# Fitting an antibody to the surface of a NifU domain

Let's begin with the surface that the antibody covered. It was mostly helical, mixing hydrophobic and charged side chains, with a little strand and some cysteine-bearing loop alongside. It belonged to the NIF system FeS cluster assembly NifU C-terminal domain-containing protein from the PVC group of bacteria.

The target sequence, possibly a single domain of that protein: MKGIIYMEKKIRDMLEELRVHLQADGGDLEVVKIDGKNVDLRLKGACGCCPHATMTIKDGIQRILREKIDKDIVVERVE

The starting antibody Fv: VH: QVQLVQSGAEVKKPGASVKVSCKASGYTLAIVYIHWVRQAPGQGLEWMGYIIPQYSVTKYNEKFKGKATMTSDTSASTAYMELSSLRSDDTAVYYCARSTLSRNYFRYWGQGTTVTVSS VL: DIVMTQSPSTLSASVGDRVTITCKASQSIDNFLAWYQQKPGKAPKLLISDASSLQSGVPSRFSGSGSGTEFTLTISSLQPDDFATYFCQQYDVGPFTFGQGTKLEIK

Every structure and binding outcome here came from computational prediction, and none was measured. I'll label antibody residues VH or VL and leave target residues without a prefix. Numbering runs sequentially along each chain, not by an antibody scheme. Each mutant was compared with the parent sequence, meaning the best design up to that point.

## 1. VH T58→V

We start in CDR-H2, where the backbone of VH T58 formed a hydrogen bond with the target's R63. With valine there, predicted binding was about the same, and the parent sequence stayed. The valine made no lasting contact, which suggested that the backbone bond contributed little.

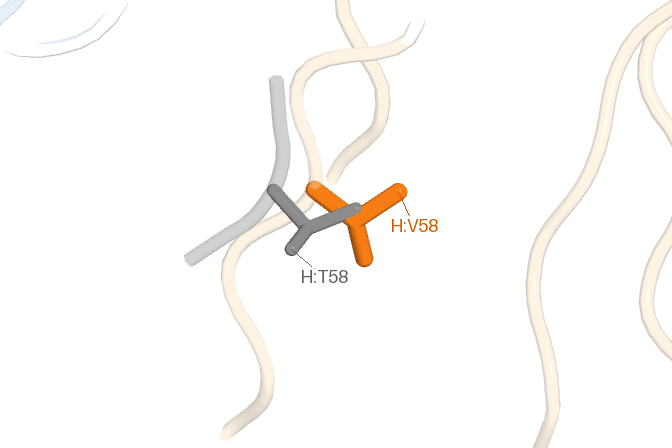
VH T58→V is shown with the old side chain gray and the new one orange, while target residues, blue in other close-ups, are too distant to appear. In every panel, a dashed line is a polar contact in that particular model; some don't hold up in repeat predictions, and the text doesn't count them.

## 2. VH V57→W

Next door, VH V57 rested against R63, I64 and E67. The tryptophan mutant underperformed in silico and was dropped. It could not be placed reliably on the target, so I can only infer that the large ring was too much for a space that accommodated valine.

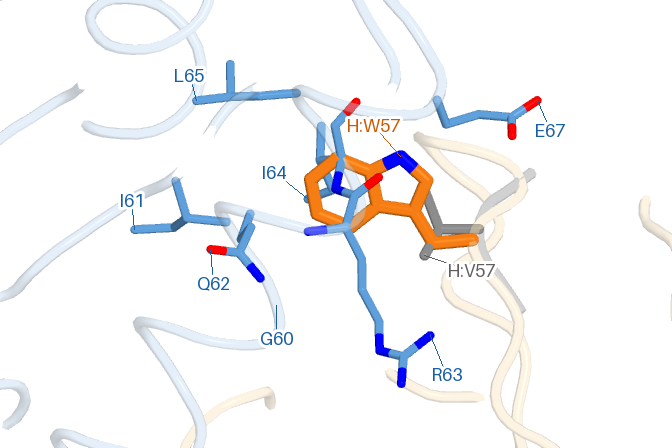
VH V57→W is overlaid on the parent pose, near target residues including R63, I64 and E67.

## 3. VH Y55→R and VH K59→H

Here we had a pair of mutations. VH Y55 lay against M14, L18, I64 and K68, while VH K59 touched R63, bringing like charges together. Predicted affinity decreased, and neither mutation was kept. No dependable binding pose emerged. Arginine may have suited the tyrosine's largely hydrophobic surroundings poorly, but the histidine could also have contributed.

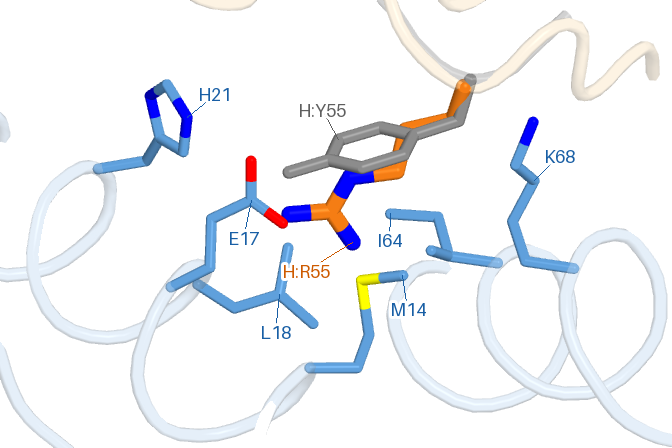
VH Y55→R is overlaid on the parent pose among M14, E17, L18, H21, I64 and K68.

## 4. VH Y50→W

VH Y50 only grazed D59 and R63. Enlarging it to tryptophan left predicted affinity essentially unchanged, so tyrosine remained. The new ring did settle against R63, a reminder that an added contact need not make a better design.

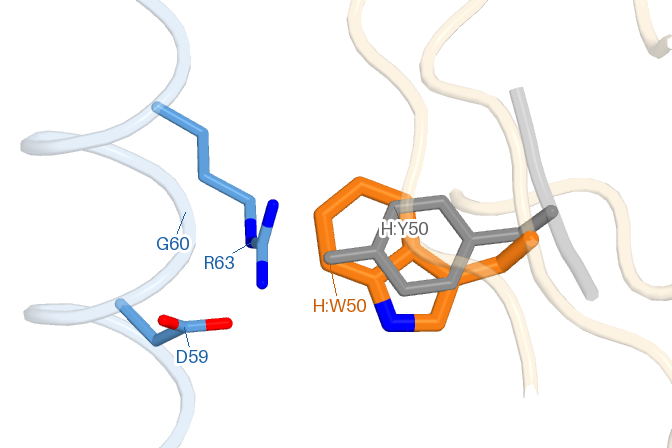
VH Y50→W appears beside D59, G60 and R63.

## 5. VH Y55→L

Back at VH Y55, leucine alone replaced the ring that had touched M14, L18, I64 and K68. This mutant was expected to be a weaker binder and was set aside. Its placement on the target was uncertain. Hydrophobicity alone was apparently insufficient here, and the tyrosine's reach, flat shape or hydroxyl may have mattered.

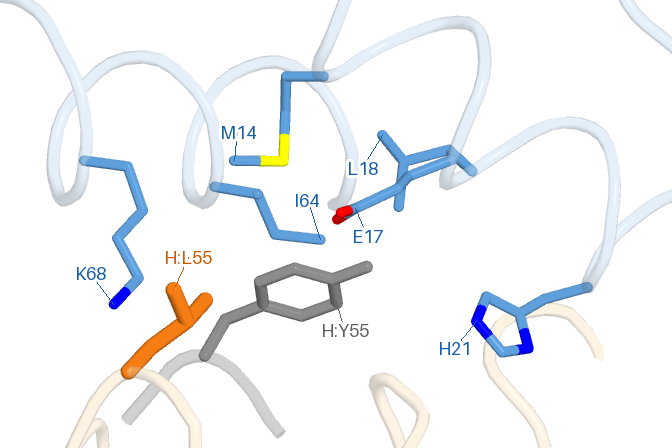
VH Y55→L is drawn with M14, E17, L18, H21, I64 and K68.

## 6. VH K59→N and VH L101→M

Recall that VH K59 held a positive charge close to R63. Over in CDR-H3, VH L101 touched L22 and I57. With asparagine and methionine in their places, predicted binding was stronger, and this mutant became the parent sequence.

VH N59 stayed against R63 and formed a hydrogen bond with it. VH M101 kept the leucine's contacts and extended to G60 and I61. Elsewhere, VH T100 met D25 and VL F32 met A53, while VL Y91 lost its backbone hydrogen bond to H52. Relief of charge repulsion and better filling by a longer, flexible side chain were both plausible reasons, but we can't divide the credit.

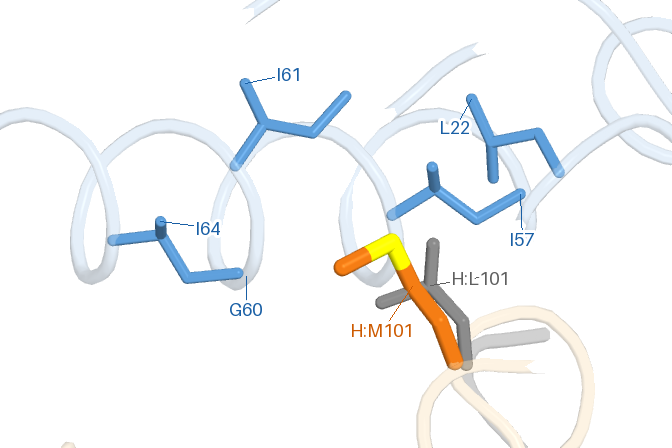
VH L101→M is shown among L22, I57, G60, I61 and I64.

## 7. VH A30→K and VH Y55→R

VH A30, in CDR-H1, lightly brushed H21, A24 and D25. VH Y55 occupied its usual patch and by now also formed a hydrogen bond with E17. Predicted affinity fell sharply when both became basic residues, and the pair was discarded.

There was no trustworthy pose to inspect. Every mutant lacking that tyrosine had fared worse, which pointed to its loss as a cause, though the lysine may have added to the damage.

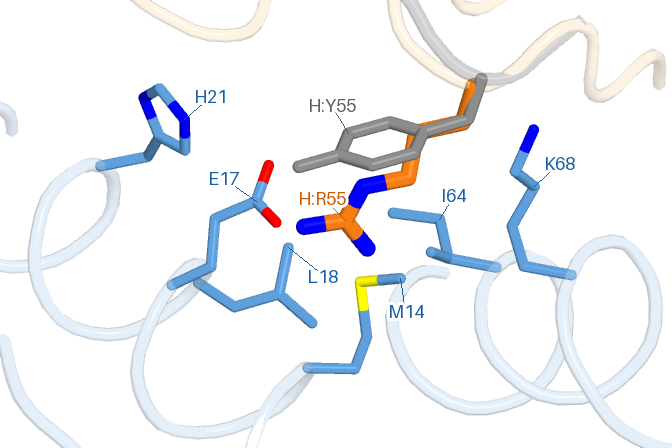
VH Y55→R is superimposed on the parent pose beside M14, E17, L18, H21, I64 and K68.

## 8. VH M101→Y

VH M101 lay against L22, I57, G60 and I61. Changing it to tyrosine was expected to hurt binding, so methionine stayed.

The tyrosine retained L22 and I57 and both touched and hydrogen-bonded to D25, but it gave up G60 and I61. The contact of VH T100 with D25 disappeared, as did a hydrogen bond from VH S102 to D25 and the contact of VL F32 with A53. The rigid ring probably could not follow methionine's path and disturbed its neighbours instead.

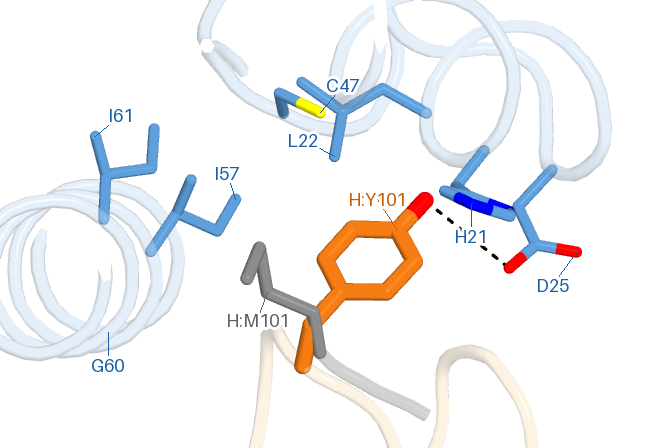
VH M101→Y appears with target residues including L22, D25, I57, G60 and I61.

## 9. VH S102→Y and VL I29→L

VH S102 formed a hydrogen bond with D25 and touched I57, while VL I29, in CDR-L1, scarcely reached H52. The double mutant performed much like the parent sequence in silico and was not carried forward.

VH Y102 leaned on D25 and I57 without the hydrogen bond, and VL L29 had no persistent contact. VH Y55 also lost its bond to E17, and VH T100 its contact with D25. Gains and losses may simply have cancelled.

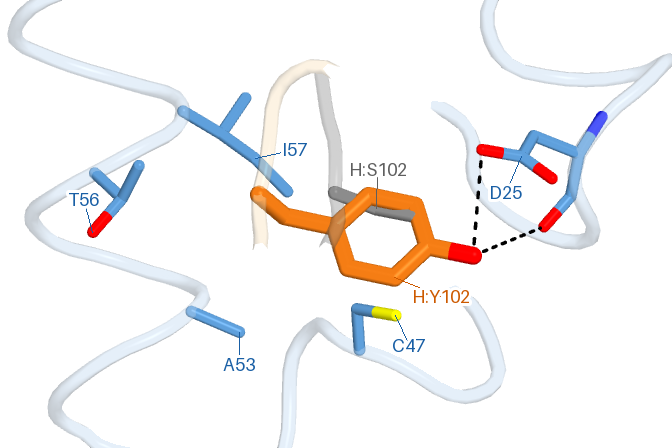
VH S102→Y is drawn beside D25, C47, A53, T56 and I57.

## 10. VH S102→I

The same serine, with its bond to D25 and its contact with I57, next became isoleucine. Predicted affinity increased greatly, giving us a new parent sequence.

VH I102 nestled against L22, D25, A46 and C47. In addition, VH R103 formed a hydrogen bond with the backbone of D25, and VH L29 met A24. Notice that tyrosine at this position had not engaged L22, A46 or C47. A compact, branched hydrophobic side chain seemed to fit that corner well enough to outweigh the serine's lost bond.

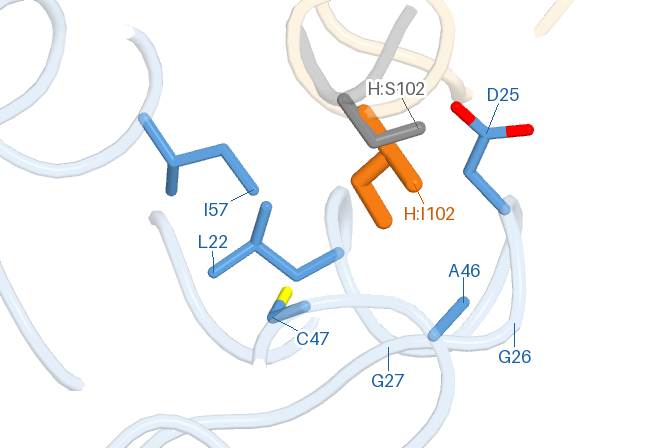
VH S102→I is shown with L22, D25, G26, G27, A46, C47 and I57.

## 11. VL G94→Y

Now to CDR-L3, where VL G94 had no consistent contact with the target. The tyrosine mutant outperformed the parent sequence in silico and took its place. Its ring lay against T56 and D59, and contact between VH M101 and L22 was regained. Most likely, the side chain covered helical surface that glycine could not reach.

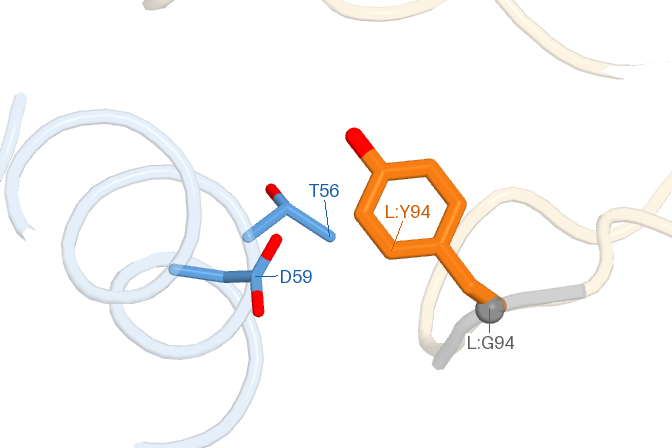
VL G94→Y appears next to T56 and D59.

## 12. VH N104→H and VL F32→Q

VH N104 skimmed T56, and VL F32 rested on C50, H52 and A53. Together, these mutations were expected neither to help nor to hurt, and they were left behind. VH H104 made fuller contact with T56, whereas VL Q32 kept only A53. A gain on one chain may have offset a loss on the other.

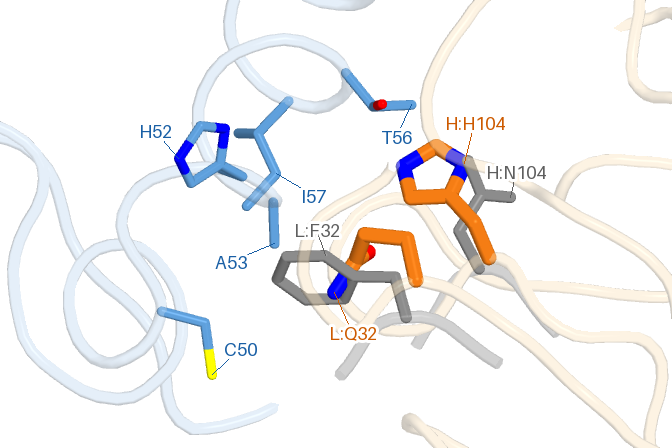
VL F32→Q and VH N104→H are shown with C50, H52, A53, T56 and I57.

## 13. VH Q54→K and VL Y94→F

VH Q54 touched H21 and formed a hydrogen bond with it, while VL Y94 covered T56 and D59. Predicted binding held about level, and the parent sequence stood.

The lysine touched H21 without the bond, and the phenylalanine kept the tyrosine's contacts. VL F32 lost C50, and VL D92 lost its packing and hydrogen bond with H52. My reading is that the ring at VL position 94 mattered more than the hydroxyl, although that mutation was not tested alone.

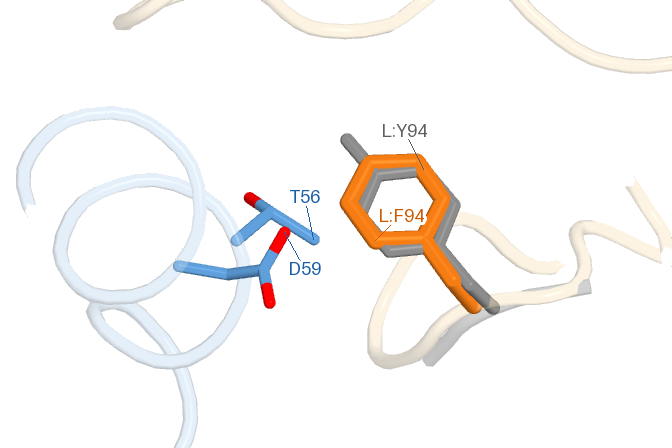
VL Y94→F is drawn against T56 and D59.

## 14. VH L29→R

VH L29 touched A24, and its backbone formed a hydrogen bond with H21. Arginine made no appreciable difference to predicted affinity and was not adopted. The backbone bond survived, while the A24 contact and the bond between VL D92 and H52 went. The position was perhaps tolerant because a backbone bond needs no particular side chain.

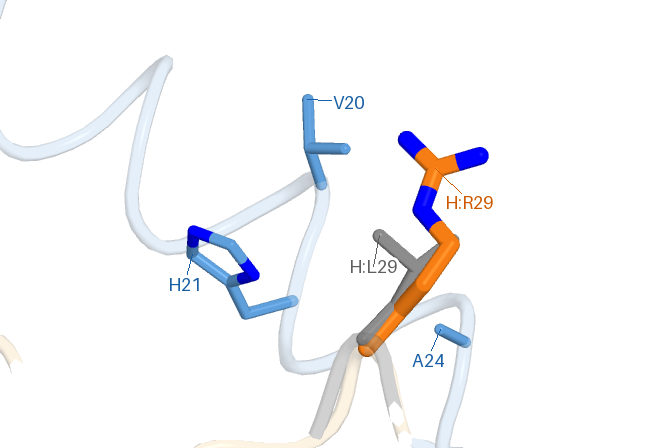
VH L29→R appears near V20, H21 and A24.

## 15. VH S56→D and VL D30→Y

VH S56 made only glancing contact with E67, and VL D30 lay against H52 with a hydrogen bond. This mutant was expected to bind about as well as the parent sequence, which was retained.

VH D56 brought a negative charge near E67, and VL Y30 touched H52 without the bond. VL F32 also lost C50, and VL D92 its packing against H52. These contacts looked unfavorable and did not explain the even result.

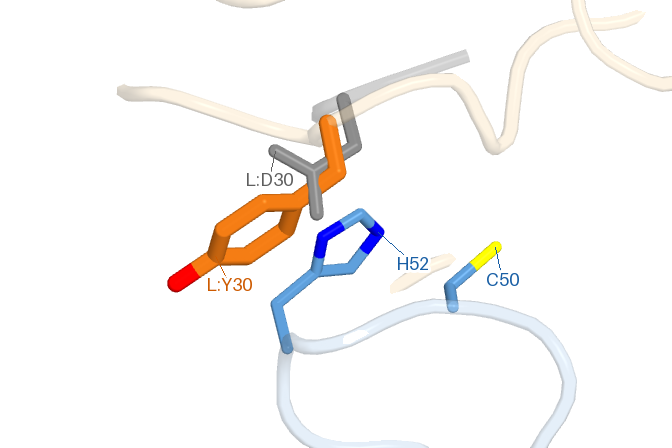
VL D30→Y is shown beside C50 and H52.

## The best design and what this target wants

The best of the series was mutant 11, which carried VH K59→N, VH L101→M, VH S102→I and VL G94→Y. Its predicted binding was far stronger than that of the starting design, and its interface was modelled with confidence.

Its sequence: VH: QVQLVQSGAEVKKPGASVKVSCKASGYTLAIVYIHWVRQAPGQGLEWMGYIIPQYSVTNYNEKFKGKATMTSDTSASTAYMELSSLRSDDTAVYYCARSTMIRNYFRYWGQGTTVTVSS VL: DIVMTQSPSTLSASVGDRVTITCKASQSIDNFLAWYQQKPGKAPKLLISDASSLQSGVPSRFSGSGSGTEFTLTISSLQPDDFATYFCQQYDVYPFTFGQGTKLEIK

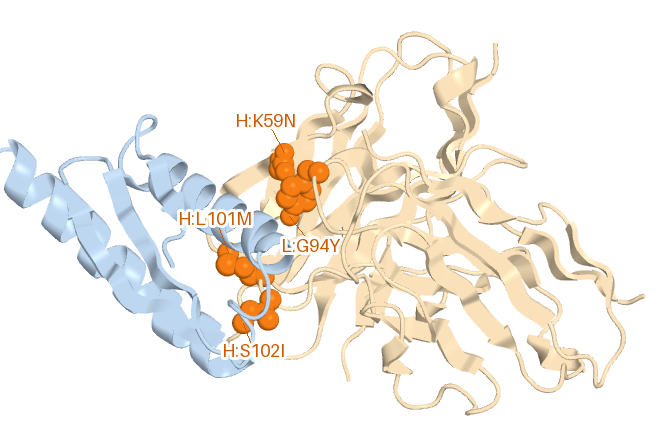
The whole final complex is shown with the target pale blue, the binder pale orange and the side chains that differ from the start as orange spheres.

So what should you take home? In CDR-H3, the predictions favored nonaromatic hydrophobic side chains: flexible methionine at VH 101, reaching L22, I57, G60 and I61, and branched isoleucine at VH 102, against L22, A46 and C47. Beside them, VH T100 and VH R103 supplied polar partners for D25, including a salt bridge from the arginine.

In CDR-H2, they favored tyrosine at VH 55 over L18, I64 and K68, and a small side chain such as valine at VH 57. Neutral asparagine at VH 59 appeared to suit R63, though it was only introduced together with the methionine. On the light chain, they favored an aromatic ring at VL 94 over T56 and D59, while the contacts around H52 tolerated change.

The changes to avoid, according to these predictions, were replacing VH Y55 and putting bulky rings at VH 57 or VH 101. Across this surface, a side chain's fit seemed to matter more than any single hydrogen bond.